# Nanobody substitutions against a DUF2442 domain-containing protein

The target is a bacterial DUF2442 domain-containing protein.

Target sequence: MNFSTIEIETPDIVQVAINEEDLTVELSDGRTITVPIAWFPRLVHATERERANWRLIAGGKGIHWPDLDEDISVQALILGKPSQESPESLKKWLDSHKKKT

Starting nanobody, numbered sequentially along the chain: QVQLVESGGGLVQPGGSLRLSCAASGFTFSIYEMGWFRQDPGKEREFVAALSGSGRLPAYADSVKGRFTISRDNAKNTLYLQMNNPKPEDTAVYYCARRDEPTGNYDAGTFDYWGQGTQVTVSS

Predicted starting complex, target first:
Amino acid sequence: MNFSTIEIETPDIVQVAINEEDLTVELSDGRTITVPIAWFPRLVHATERERANWRLIAGGKGIHWPDLDEDISVQALILGKPSQESPESLKKWLDSHKKKT
Amino acid sequence: QVQLVESGGGLVQPGGSLRLSCAASGFTFSIYEMGWFRQDPGKEREFVAALSGSGRLPAYADSVKGRFTISRDNAKNTLYLQMNNPKPEDTAVYYCARRDEPTGNYDAGTFDYWGQGTQVTVSS
Repeated sequence: MNFSTIEIETPDIVQVAINEEDLTVELSDGRTITVPIAWFPRLVHATERERANWRLIAGGKGIHWPDLDEDISVQALILGKPSQESPESLKKWLDSHKKKT
Repeated sequence: QVQLVESGGGLVQPGGSLRLSCAASGFTFSIYEMGWFRQDPGKEREFVAALSGSGRLPAYADSVKGRFTISRDNAKNTLYLQMNNPKPEDTAVYYCARRDEPTGNYDAGTFDYWGQGTQVTVSS
């Protein structure tokens, strides 16, 4: 069941809160979604400052962390999809990121 | 016209309490994140607390965590700051502010509208 993508109408993210354990978003339809940051390994390995440095993108359809080069879509949060990053990609990022931090 | 009007400031003794209010008008209050800042003479405005439009997601500066509580009543278009156990270093002019776009950065430059401020003085 892998069709050419038809954009599903999703609510916008209107607020984000993040700490060492959880990522929480508020949605424009009144829902609040909280997921473990362990779903997104780059967030786990980030410093508190790096995790806090986020911005909304695409009118609230996603969250971007410039320091981590990480994007999380509202659709992934609604569908309960953790990071799809391969272990090899994560390891390369960790090696490069740890040297820079 | 966006208007933010703070009230409830005054003199308080250490260990007491004070509740600040911010009456908002001229915009749909419930959809905007709101914040409290404070300023000493000759210094930049310092972030104190912020609260999401729904009232569910607060943020606090480390210096006030556990002592101050931000809240809002969207039916009354009012933002609150409950100041418990205030210290002399909490003495400042307190400002209510509105944010038009959420971000993880609580610098004063990310807020677009401000009240006139209300003085809080904690006796030493």

All structures and changes in binding described here are computed, not measured.

## The CDR2 and CDR3 contact loops

Problem 1. How does the binder mutant S54G+P102Y compare with the reference, the best design so far and initially the starting nanobody?

Solution. It ranks far worse and cannot be placed reliably on the target. In the reference, S54 in CDR2 hydrogen-bonds to target E26, and P102 in CDR3 rests on target L56. Glycine removes the hydroxyl and tyrosine replaces a compact, rigid ring, so either could be responsible.

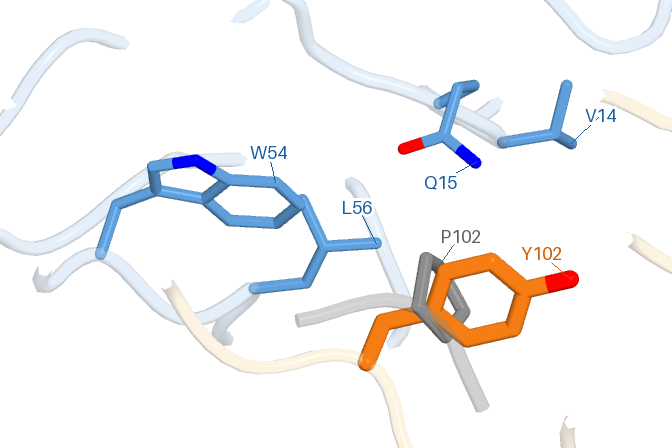
P102Y laid onto the reference pose, with the old side chain gray, the new one orange and target V14, Q15, W54 and L56 blue. These views use one predicted model apiece and draw its polar contacts as dashes; the text counts only contacts that most of the models share.

Problem 2. What does L57F+G104D do?

Solution. The calculation strongly disfavors it and finds no dependable pose. In the reference, L57 in CDR2 lies across target strand residues Q15, A17 and E26, while G104 in CDR3 hydrogen-bonds to target W54, backbone to backbone. So close an approach may leave no room for aspartate, but neither substitution is isolated.

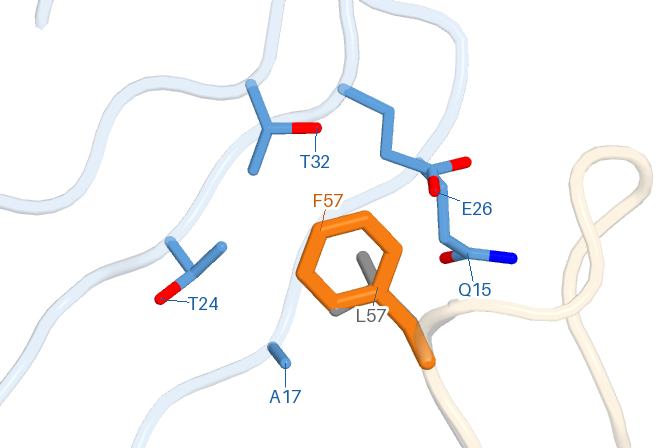
L57F laid onto the reference pose, near target Q15, A17, T24, E26 and T32.

Problem 3. How does S52Y+L57Q fare?

Solution. This mutant comes out far behind in the prediction, its placement uncertain. The small binder S52 sits against target Q15, where tyrosine may not fit. Glutamine also puts a polar group where leucine offered a nonpolar surface.

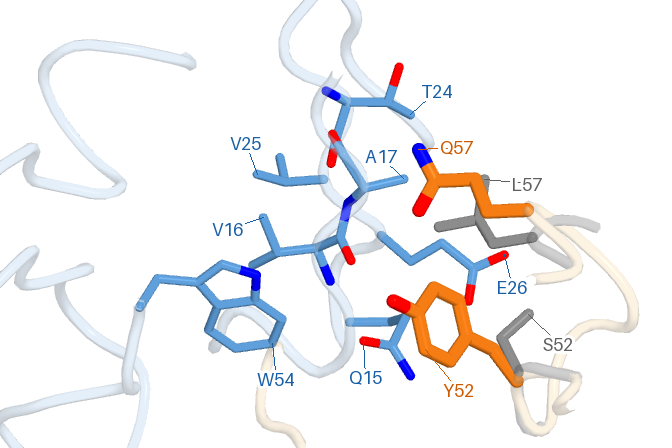
S52Y+L57Q laid onto the reference pose, near target Q15, A17, T24 and E26.

Problem 4. What follows from P102W+G104T in CDR3?

Solution. It is predicted to impair binding severely, and no trustworthy complex emerges. Both residues grow, which could crowd the loop away from target W54 and L56.

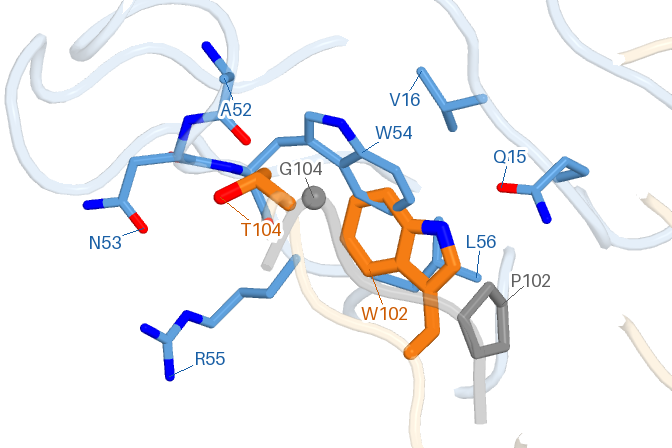
P102W+G104T laid onto the reference pose, beside target A52 through L56.

## Facing the target's strands and helix

Problem 5. Where does S54L+L57F in CDR2 rank?

Solution. It ranks better and becomes the reference. Binder L54 gives up serine's hydrogen bond and only grazes target E26, but F57 keeps leucine's partners and also reaches target T24. Binder R56 gains a hydrogen bond to the backbone of target G30, and G104 switches its backbone partner from target W54 to A52.

A flat ring plausibly covers the strands more fully, although the credit belongs to the pair. With L57F tolerated here, G104D becomes the likelier cause of the result in Problem 2.

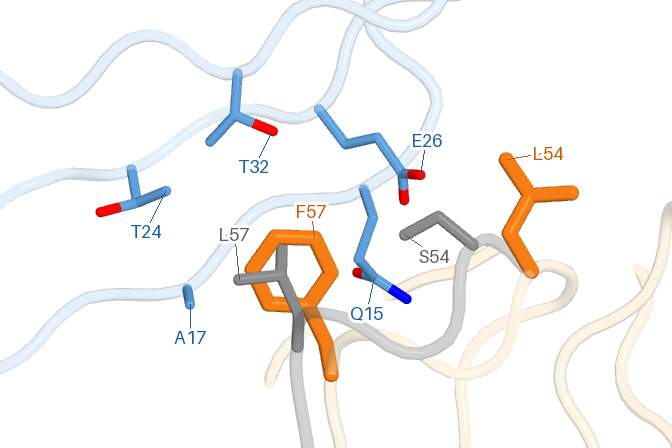
S54L+L57F with target Q15, A17, T24, E26 and T32.

Problem 6. What is the effect of N105L in CDR3?

Solution. This single substitution is predicted to improve binding and is carried forward. Binder N105 made a backbone hydrogen bond with target A52. Leucine instead nestles against R49 and A52 in the target's helix and N53 in the following loop, while binder D107 gains a salt bridge to R49. Alanine's methyl and arginine's hydrocarbon stem probably offer leucine a suitable nonpolar patch.

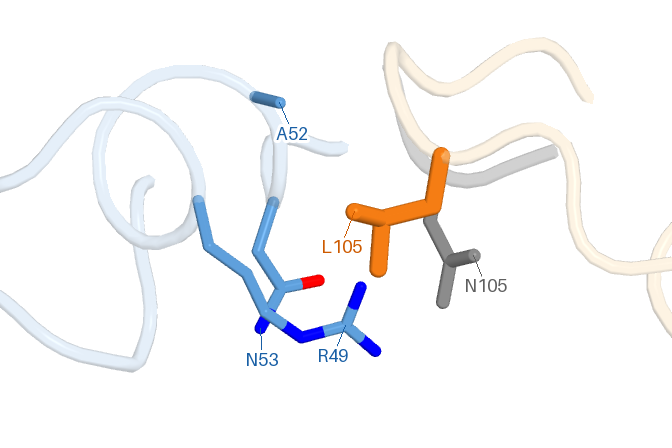
N105L with target R49, A52 and N53.

Problem 7. How does L54M+A108S compare?

Solution. It comes out ahead in the prediction and is the new reference. Binder position 54 leans on target E26 as either leucine or methionine, and position 108 in CDR3 has no lasting target contact before or after. The contacts do not explain the gain.

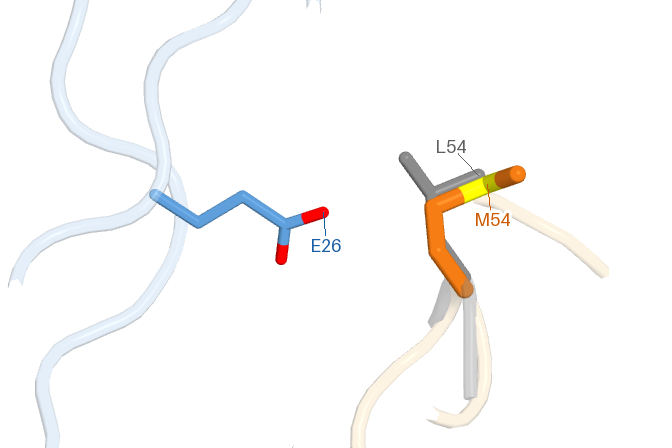
L54M with target E26.

## Around target Q15 and E26

Problem 8. What happens with M54N+F57W?

Solution. The calculation disfavors it. Binder N54 and W57 both hydrogen-bond to target E26, but W57 lacks phenylalanine's contact with target T24. Binder E33 in CDR1 also loses its hydrogen bond to target Q15, and binder S52 no longer touches that residue. The new bonds apparently do not repay these losses.

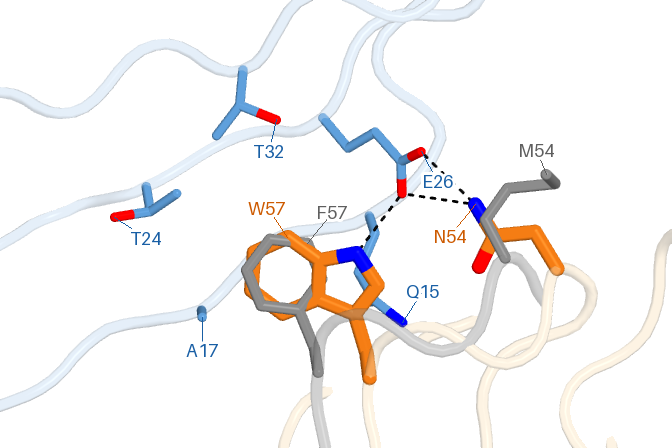
M54N+F57W with target Q15, A17, T24, E26 and T32.

Problem 9. How does F57W+P58S in CDR2 fare?

Solution. It ranks far worse. W57 again bonds to target E26 and misses T24. Binder E33 and S52 lose target Q15, and M54 loses E26, although L105 gains a backbone hydrogen bond with target A52. Neither residue at binder position 58 steadily touches the target, so any cost of removing proline may come through loop shape.

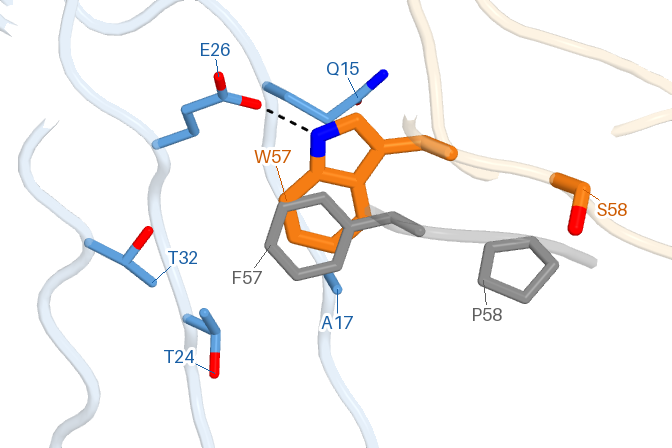
F57W+P58S with target Q15, A17, T24, E26 and T32.

Problem 10. What does F57L+L105N, restoring two starting residues, do?

Solution. The mutant falls far behind in the prediction. Binder L57 touches target Q15, T24 and E26 but not A17, and N105 merely brushes target A52, leaving R49 and N53. Binder S52 gains a hydrogen bond to target E26 and M54 reaches target G30, yet these seem poor compensation for reduced packing in both loops.

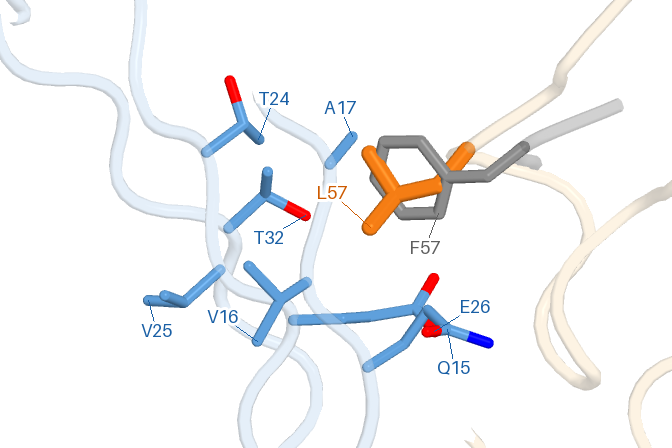
F57L with target Q15, A17, T24, E26 and T32.

Problem 11. How does F57W rank on its own?

Solution. It ranks worse. Tryptophan keeps all of phenylalanine's partners and adds a hydrogen bond to target E26. However, binder E33 and S52 again lose target Q15, and M54 loses E26. The larger ring probably displaces its neighbors, so a residue can gain contacts while the design ranks lower.

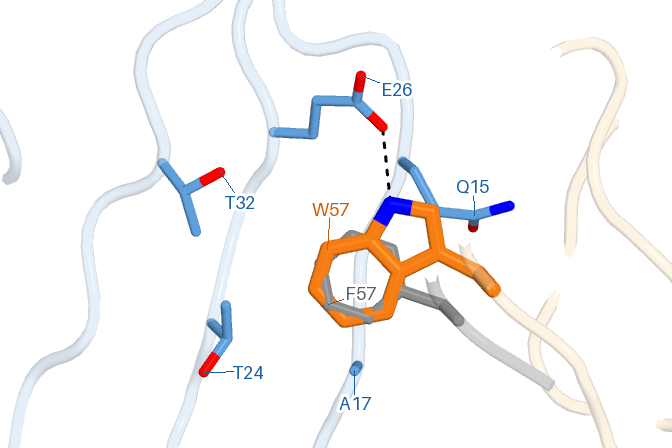
F57W with target Q15, A17, T24, E26 and T32.

## Across both sides of the interface

Problem 12. What follows from M54E+T103V?

Solution. It is heavily disfavored by the calculation, with no settled binding mode. Glutamate brings a negative charge to where M54 meets the acidic target E26. In CDR3, T103 hydrogen-bonds to target R55 and the backbone of target W54, and valine lacks its hydroxyl. Repulsion, lost bonding or both could account for the result.

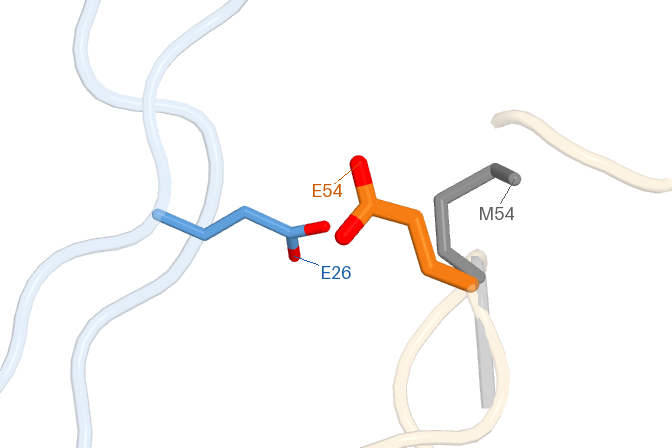
M54E laid onto the reference pose, near target E26.

Problem 13. Where does F57P+L105F stand?

Solution. It ranks far worse, and the pose is unreliable. Proline cannot span the target's strands as F57 does and may distort CDR2. Phenylalanine may be too bulky for the place L105 occupies by target R49, A52 and N53, but its effect is not separated.

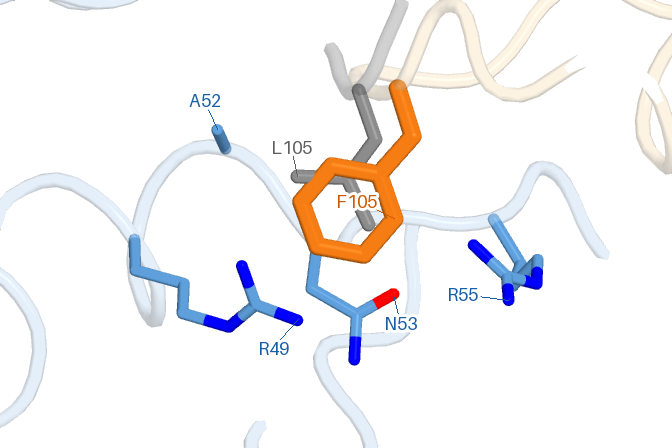
L105F with target R49, A52, N53 and R55.

Problem 14. How does R56H+G104L compare?

Solution. This pair comes out far behind in the prediction, without a credible placement. Binder R56 in CDR2 only skims target E26 and T32 in the reference, whereas G104 bonds to the backbone of target A52. Adding a side chain at 104 is therefore the stronger suspect, consistent with the aspartate and threonine mutants.

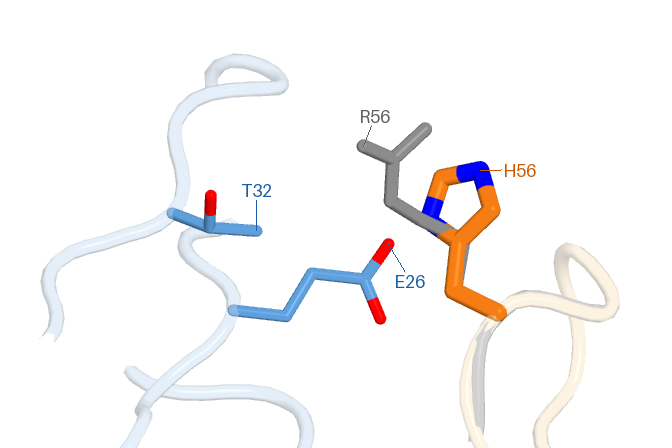
R56H laid onto the reference pose, near target E26 and T32.

Problem 15. What is the effect of R56E+F57G?

Solution. The calculation strongly disfavors it, and the nanobody adopts a different pose. Binder G57 makes no sustained contact, and E56 lies against target E9 instead of near E26 and T32. Removing the ring and reversing a charge beside acidic E26 could each unsettle the original arrangement.

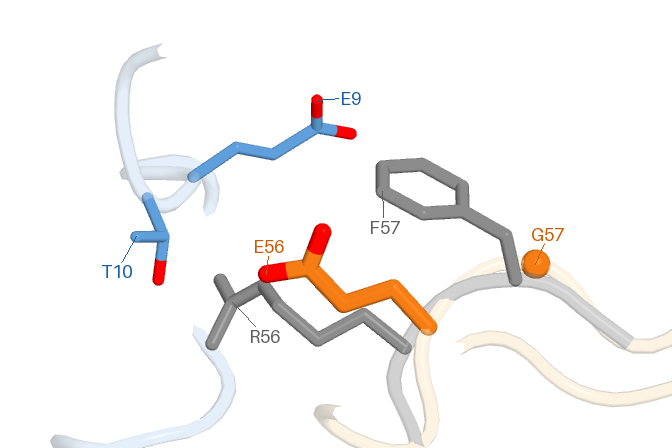
R56E+F57G with the earlier binder laid onto the new pose, near target E9 and T10.

Problem 16. How does F57P+P102D fare?

Solution. It ranks far worse and yields no convincing complex. The aromatic cover at binder position 57 disappears, while a charge replaces the proline resting on target W54 and L56. Both changes probably sacrifice nonpolar packing.

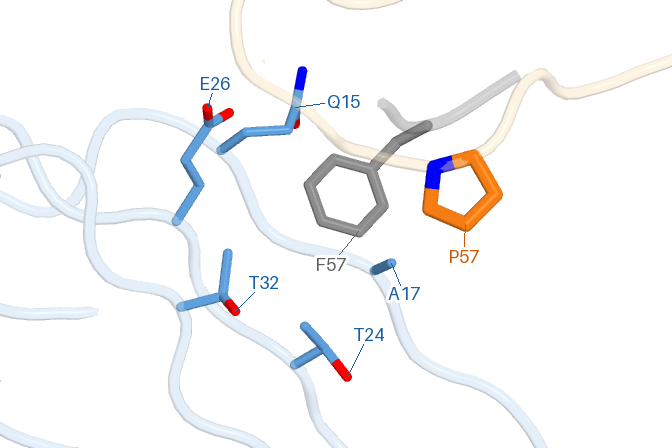
F57P laid onto the reference pose, near target Q15, A17, T24, E26 and T32.

Problem 17. What does F57W+L105R do?

Solution. The prediction puts it far behind, with its position on the target unresolved. F57W alone costs less, which suggests that arginine adds to the damage. It replaces the nonpolar L105 with a positive charge beside target R49, where repulsion is plausible.

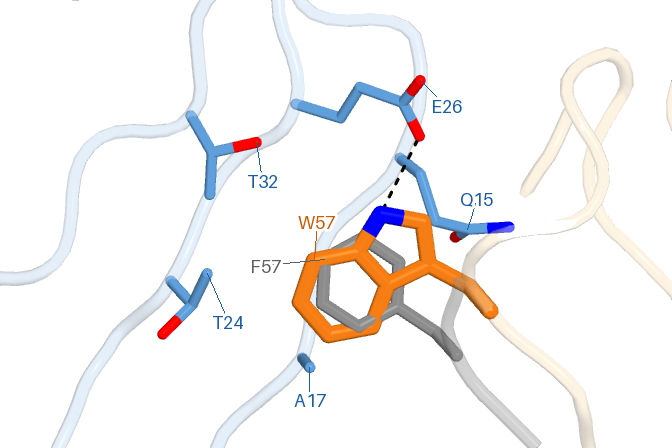
F57W with target Q15, A17, T24, E26 and T32.

## The whole interface

The best design is the mutant from Problem 7, which carries S54M+L57F+N105L+A108S relative to the start. It ranks far better than the starting nanobody, and its interface is predicted with confidence.

Final sequence: QVQLVESGGGLVQPGGSLRLSCAASGFTFSIYEMGWFRQDPGKEREFVAALSGMGRFPAYADSVKGRFTISRDNAKNTLYLQMNNPKPEDTAVYYCARRDEPTGLYDSGTFDYWGQGTQVTVSS

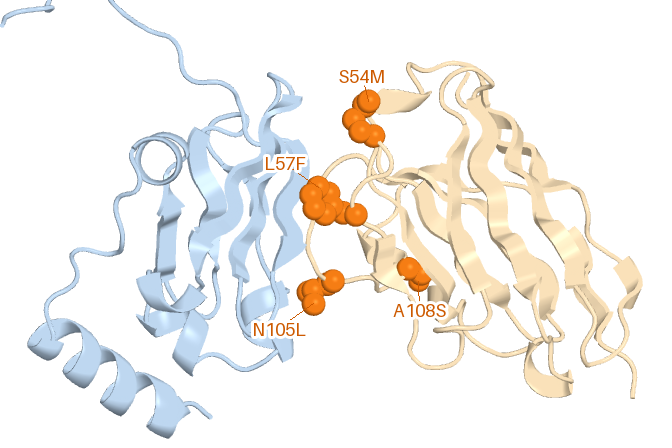
The final complex, with the target pale blue, the binder pale orange and side chains that differ from the start as orange spheres.

On the target's strands, the predictions favor phenylalanine at binder position 57, spanning target Q15, A17, T24 and E26. Beside it, the best design has an uncharged, flexible M54 against target E26, while a small S52 and the hydrogen-bonding E33 hold target Q15.

Near the target's helix, they favor leucine at binder position 105 against target R49, A52 and N53, accompanied by a salt bridge from the acidic D107 to R49. The rest of the CDR3 contact uses a compact P102 on target W54 and L56, the hydrogen-bonding T103 toward target W54 and R55, and G104 against the backbone of target A52. Evidence for keeping these three comes only from paired substitutions.

The clearest thing to avoid is tryptophan at binder position 57, whose added hydrogen bond comes with losses nearby. Less certainly, the predictions disfavor proline or glycine at 57, bulk at 52 or 102, any side chain at 104, and like charges facing target E26 or R49.